Side-chain swaps in a minibinder against a MIP18 family-like protein

The starting design was a 70-residue minibinder that laid two helices against a MIP18 family-like domain-containing protein from unclassified Deltaproteobacteria. All structures and effects described here came from computer prediction, and none was measured.

Target sequence: MSSETNPQNEELGAMDGEEQEASSRPAGEAASVGLDTEAVKEEVIRSLHRVYDPEIPVNIYELGLIYSVEVAVDGVVTIEMTLTSPACPVAGSLPGEVEAMAGTVEGVTLVTVNLTWDPPWTPYKMSEAARLELNFW

Starting binder sequence: PPLSEEERVERLIAEAEARLFELHREFRAFKARGGAELDPERDREYRAEILENFKYKVMLMFRREELRAQ

The predicted pose of the binder on its target:
């Protein structure tokens, strides 16, 4: 009679409780009632300061390439952006980098990046910091 | 008849954009073939030339706005 009814069910309860709790929260929603879309927008904008044009040593936000960032209550982020030239440049991978970077922000469920040239980019869209960095004035 | 200054500036902007397009295309091909890991001096040369042409284009765009405001 080697039956050992180990009441390790207590341990099973602990494992179940932890796993169930961790998996019950959707990643795309804030812990509070409704997503704080303004906070998510600020974090997305901050993250875009880390995206550089591959050939110009200034981040794309300071270059003025980001025309708008909109965050919906469900965490969907829509970004309107441009490039410094309408001719399909080799840097056409920037929309993919923007999508990837914005997607790292907590609360973001989907990123849609729309490339546009209306209005066309002009150098007045660069921040003063970017113009100083590039020695304009 | 000779081009106006604004028309001349517009032509120079278009030429700078065409040059930047060619440089970007060449740089992309260079990166695909190993890029800076294979030839770091060439990588720096591409980046410098692209930046120089970009800054030249930007200065022309500022000049164009000045001419349009006259």
């Amino acid at each position: 009679m080697s039956s050992e009814t180990n009441p390790q069910n207590e341990e099973l309860g602990a494992m179940d409780g932890e796993e169930q709790e961790a998996s019950s929260r959707p990643a795309g929603e804030a812990a509070s009632v409704g997503l704080d879309t303004e906070a998510v927008k600020e974090e997305v904008i901050r993250s875009l300061h880390r995206v550089y044009d591959p050939e110009i040593p200034v981040n794309i936000y300071e270059l003025g390439l980001i025309y708008s960032v909109e965050v919906a209550v469900d965490g969907v982020v829509t970004i309107e952006m441009t490039l410094t030239s309408p001719a399909c440049p080799v840097a056409g991978s920037l929309p993919g980098e923007v999508e990837a970077m914005a997607g790292t922000v907590e609360g973001v469920t989907l990123v849609t990046v729309n490339l546009t040239w209306d209005p066309p980019w002009t150098p007045y869209k660069m921040s003063e910091a970017a113009r100083l960095e590039l020695n304009f004035w | 008849p000779p081009l106006s200054e604004e028309e001349r500036v517009e032509r120079l902007i278009a030429e700078a954009e065409a040059r930047l397009f060619e440089l970007h295309r060449e740089f992309r091909a260079f990166k695909a073939r190993g890029g800076a890991e294979l030839d770091p001096e060439r990588d720096r040369e591409y980046r410098a030339e692209i930046l120089e042409n970009f800054k030249y284009k930007v200065m022309l765009m500022f000049r164009r706005e000045e001419l349009r405001a006259q």

The binder's first helix faced the target's E55, A87 and P89. Its second ran from the target's E55–P57 loop, past T84, to a largely nonpolar patch formed by W121, P123, Y124, L134 and F136. Each mutant was built on the baseline, the best design up to that point, and compared with it.

The first mutant, R25H, was predicted to bind the target no differently. Neither arginine nor histidine made a lasting contact from this first-helix position, and the swap was not kept.

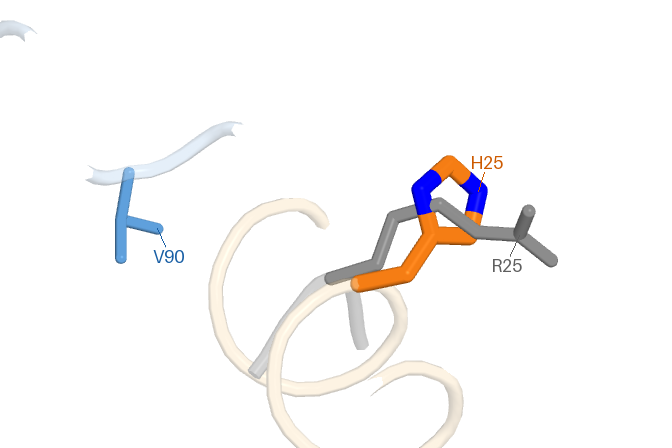
R25H near target V90, with the old side chain in gray, the new one in orange and target residues in blue. Throughout, dashed lines are the polar contacts of just the one model drawn; the text counts only contacts that most of the models share.

According to the model, F27H increased binding. The phenylalanine had rested against the target's E55, while the histidine had no stable partner, and binder F21 gained a contact with target P89. A smaller, more polar ring may be a better neighbor for an acidic loop, though the contacts did not establish that. This mutant became the baseline.

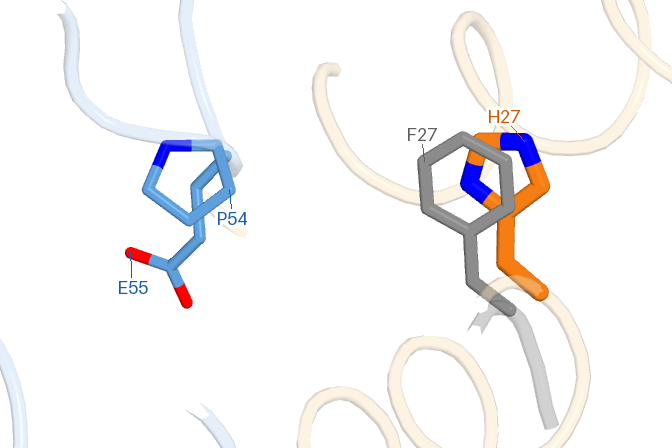
F27H with target P54 and E55.

With F54R introduced, the predicted verdict was severe impairment. The phenylalanine, on the second helix, had sat against the target's I56, T84 and W121, and with arginine the complex could not be placed reliably. Burying a long, charged side chain among these residues was probably costly. The swap was dropped.

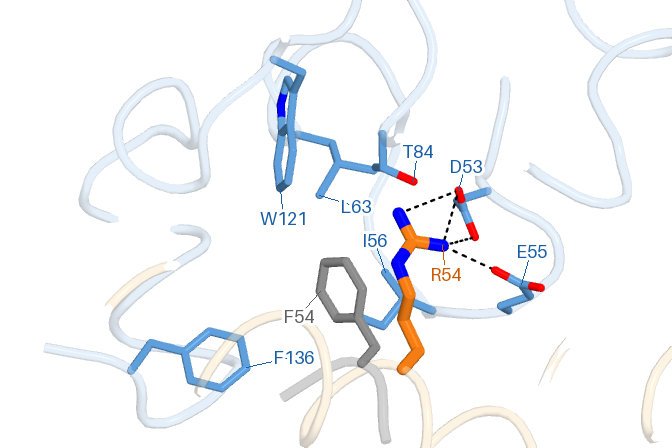
F54R with target residues including I56, T84 and W121.

R28Y and V58M, taken together, impaired modelled binding. Binder R28 had leaned on target V90, which the tyrosine only grazed. The methionine kept valine's contacts with target P123 and F136 and also reached W121 and M126. Wider reach did not make a better design, but either swap could have been responsible, and both were discarded.

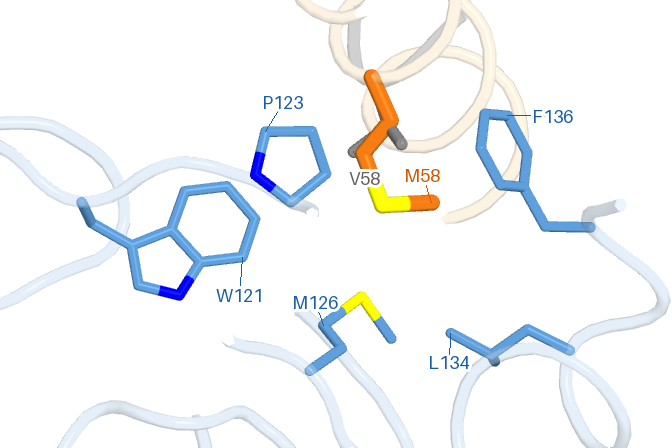
V58M with target W121, P123, M126, L134 and F136.

The prediction for E65T suggested essentially unchanged binding. Threonine lay against the target's Y124 as glutamate had, so this contact at the far end of the second helix seemed to need no charge. The baseline stood.

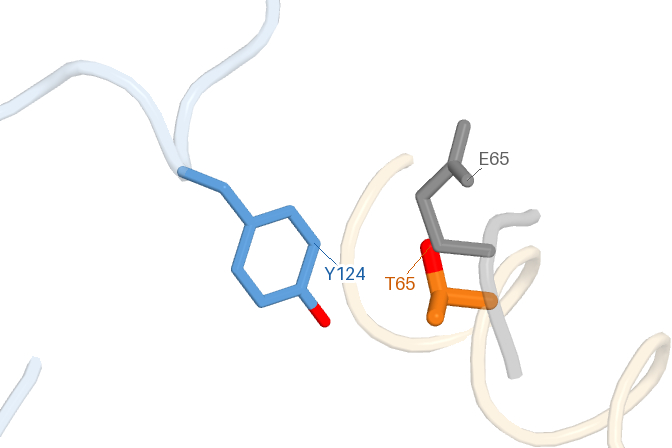
E65T beside target Y124.

H24R was predicted to make the design bind better. The histidine had hydrogen-bonded to target E55 and touched both it and P89. Arginine formed salt bridges with target D53 and E55 while lying against C88 and P89. Its length and positive tip plausibly suited this acidic loop, and R24 joined H27 in the baseline.

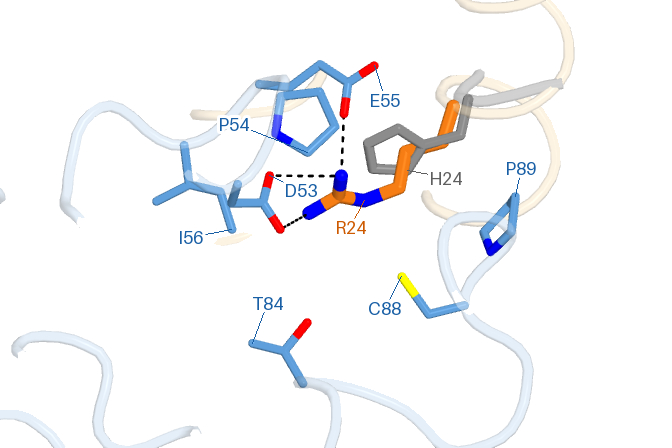
H24R with target residues including D53, E55, C88 and P89.

In the model, combining F21K, K31V and V58M decreased binding sharply. Lysine lost the phenylalanine's contacts with target A87 and P89, and valine lost K31's salt bridge to target E55. Binder R24 also let go of target D53 and C88, and H27 lost a hydrogen bond it had by then formed to E55. The methionine added target M126 to its neighbors. The first helix's loosened hold was a likely cause, though no single swap could be blamed. None was kept.

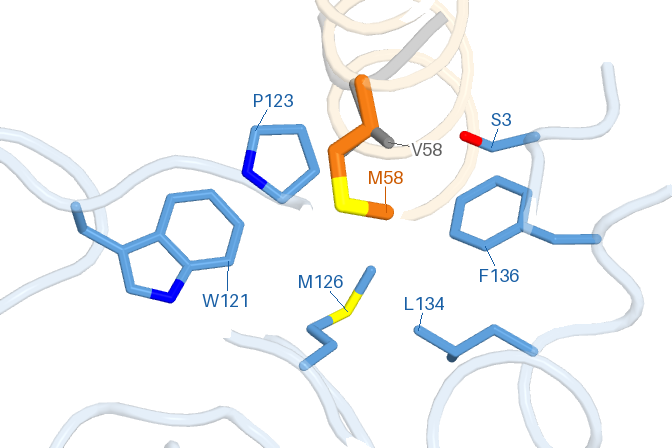
V58M with target residues including W121, P123, M126 and F136.

When R24K, L51M and E65Q went in together, the computed result was weaker binding. Lysine kept the positive charge but neither of arginine's salt bridges, merely resting on target E55. Methionine extended leucine's contact with target P57 to I56 and L134, and glutamine stayed on Y124. Position 24 lost the most contacts, but its share of the decline was not isolated. The baseline stayed.

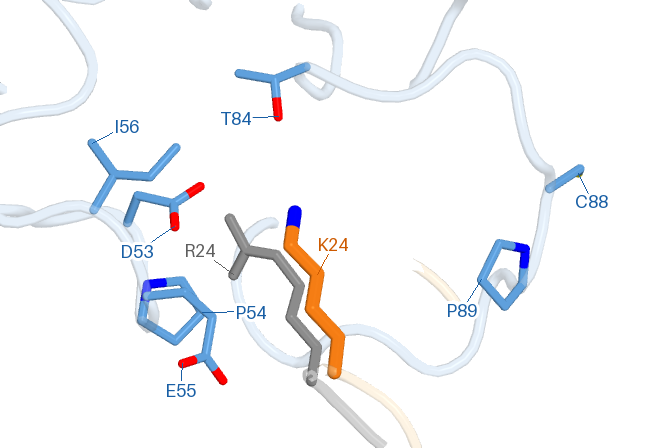
R24K with target residues including D53, E55, C88 and P89.

R24E, on its own, hardly moved predicted binding. Glutamate gave up both salt bridges and the contact with target C88, yet still lay against E55 and P89. The contacts did not explain why reversing the charge cost so little, and the result argued against crediting arginine's earlier gain to charge alone. R24 was retained.

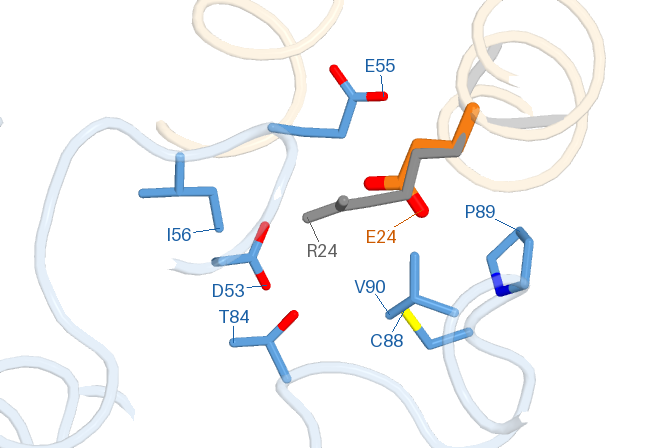
R24E with target residues including D53, E55 and P89.

Modelling F21W, K55T and M61F suggested binding much as before. Tryptophan stayed on target A87 and hydrogen-bonded to its backbone, but left P89. Threonine kept the contact with target F136 without lysine's hydrogen bond to the L134 backbone. At binder position 61, the contacts shifted from target W121 and P123 to T122, P123 and Y124. Binder R24 and K31 each lost a salt bridge. Gains and losses may have cancelled, and the mutant was set aside.

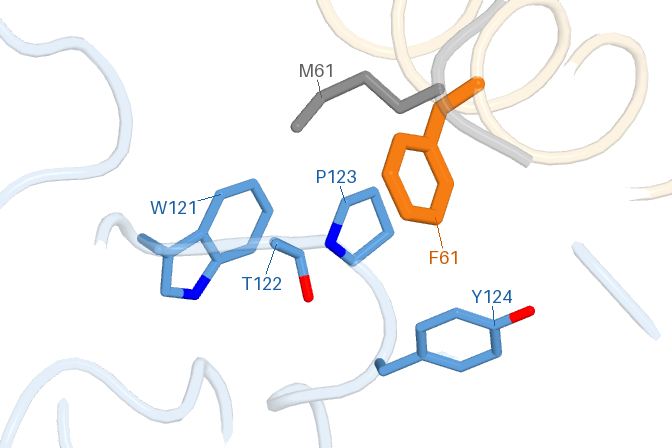
M61F with target W121, T122, P123 and Y124.

E6L, R28E and F54W together were predicted to leave binding about level. Binder position 6 had no lasting target contact either way, and glutamate at 28 settled on target P89, which arginine had only brushed. Tryptophan kept phenylalanine's three neighbors, added target L134 and F136, and hydrogen-bonded to T84. Meanwhile, binder R24 moved from target D53 and C88 toward S85. Position 54 could apparently hold a bulky ring, but these swaps were not adopted.

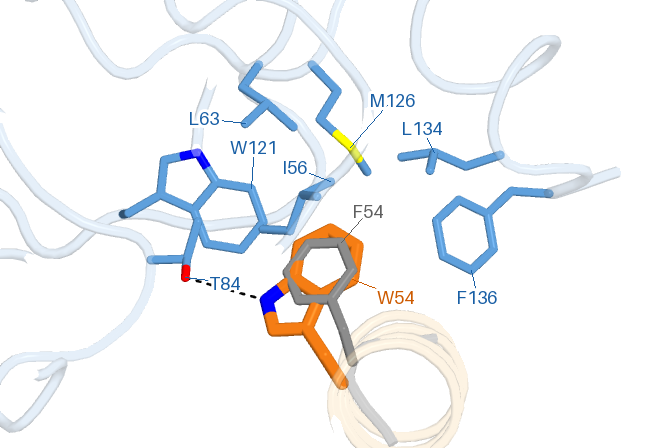
F54W with target residues including I56, T84, W121, L134 and F136.

According to the model, K55R with V58I increased binding. Arginine preserved lysine's hydrogen bond to the target's L134 backbone and its contact with F136, and isoleucine preserved valine's contacts with W121, P123 and F136. Nearby, binder F62 gained target M126 and F136, and binder K57 gained a hydrogen bond to T84, while F21, R24 and F54 each lost a contact. Slightly more bulk may have seated the second helix better on the nonpolar patch. Both swaps were carried forward, their separate effects unknown.

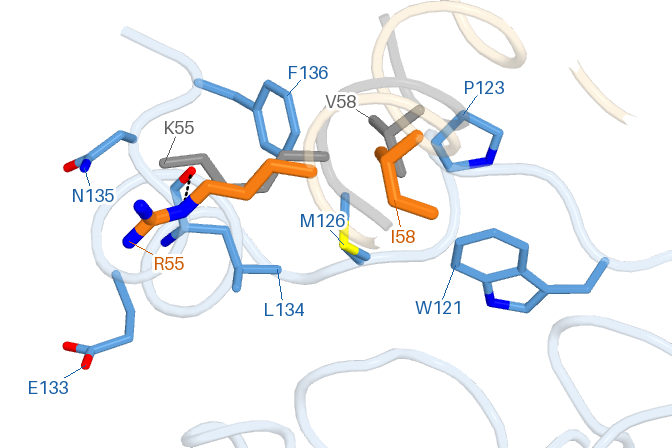
V58I and K55R with target residues including W121, P123, L134 and F136.

With F54N, R55K and K57R introduced, the predicted verdict was improvement. Asparagine stayed on target I56, left T84 and hydrogen-bonded to E55. Arginine at 57 kept lysine's hydrogen bond to target T84 and added one to its backbone. The restored lysine at 55 held on to target L134 and F136. Although binder R24 lost target D53 and H27 lost E55, the new hydrogen bonds may have more than compensated. Unlike arginine at 54, asparagine could offer a polar group without length or charge. All three swaps entered the baseline.

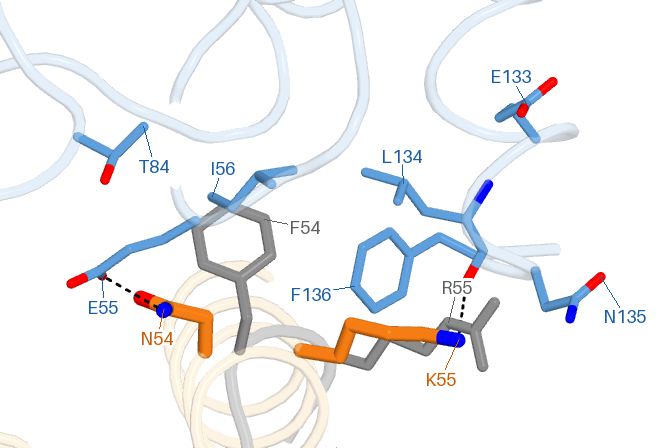
R55K and F54N with target residues including E55, I56, T84, L134 and F136.

The pairing of P2D and M59R did not appreciably move modelled binding. Binder position 2, in the N-terminal loop, had no stable target contact with either residue. Arginine at 59 lay against target F136, which methionine had only skimmed. Neither swap was kept.

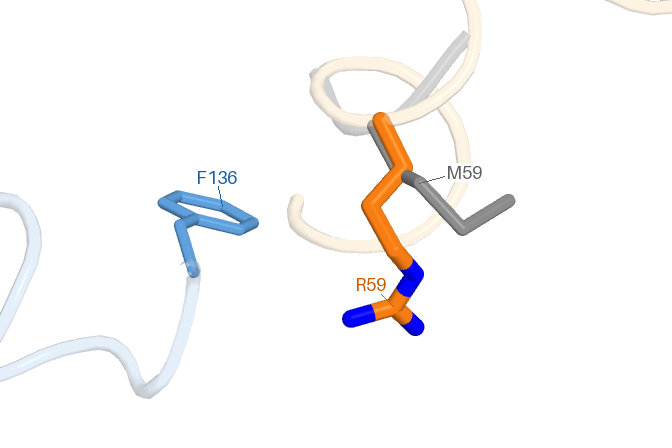
M59R beside target F136.

The prediction for N54F with M59R suggested poorer binding. Arginine again lay on target F136. Phenylalanine stayed on target I56 and regained T84, but could not make asparagine's hydrogen bond to E55. Binder R57 lost its bond to the T84 backbone and F62 lost target R131, despite contacts recovered by F21 and R24. The ring may have disturbed the polar arrangement around T84. The baseline was unchanged.

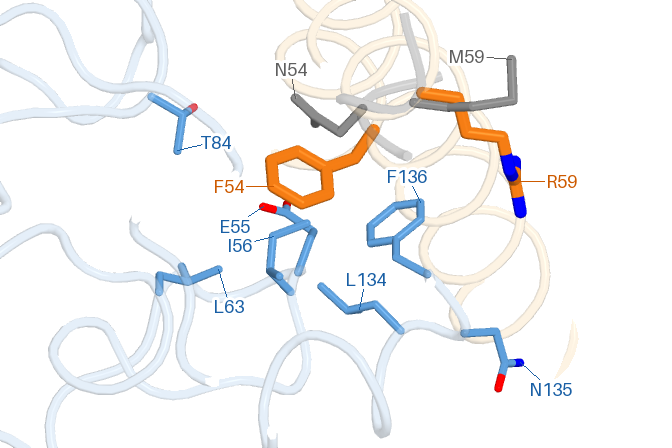
N54F and M59R with target residues including E55, I56, T84 and F136.

M59R alone was predicted to make little difference to binding and was not kept. Its fuller contact with target F136 again brought no evident benefit. This pointed to N54F as the cause of the previous decline, and so supported asparagine at 54 alongside R57.

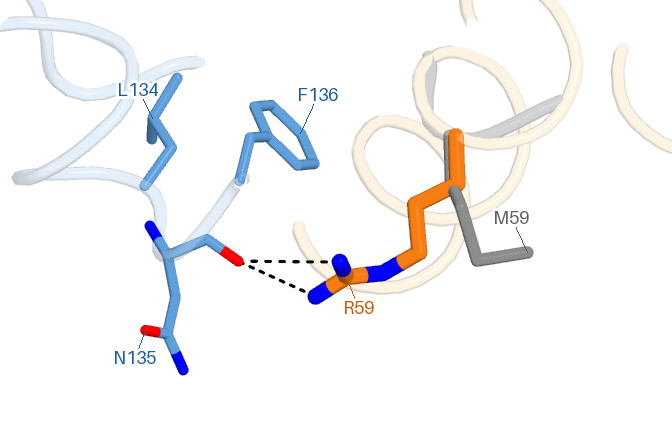
M59R with target L134, N135 and F136.

The best design overall carried H24R, F27H, F54N, K57R and V58I, with position 55 back at lysine. It was predicted to bind far better than the start, with a confidently modelled interface.

Final binder sequence: PPLSEEERVERLIAEAEARLFELRREHRAFKARGGAELDPERDREYRAEILENNKYRIMLMFRREELRAQ

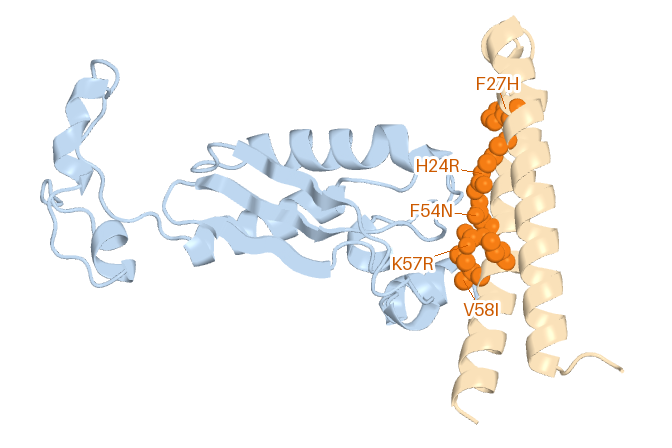
The final complex, with the target in pale blue, the binder in pale orange and the side chains that differ from the start as orange spheres.

The predictions favored a binder that met the target's E55 and T84 with polar side chains. On the first helix, that meant histidine over phenylalanine at 27 and arginine over histidine at 24, although glutamate did about as well as arginine. Binder E17 added a hydrogen bond to target S85. On the second helix, the favored pairing was a short, neutral asparagine at 54 for target E55 and arginine at 57 for T84, with lysine or arginine at 55 reaching the L134 backbone.

Elsewhere the predictions favored nonpolar cover, with binder I50 and L51 on the target's E55–P57 loop and I58, M61 and F62 across the patch around W121, P123, Y124 and F136. Binder positions 25, 59 and 65 tolerated the swaps tried. The clearest thing to avoid was arginine at 54, followed by a return to phenylalanine there once R57 was present. Methionine at 58, lysine at 24 and the joint removal of F21 and K31 deserved caution, though each was seen only alongside other swaps.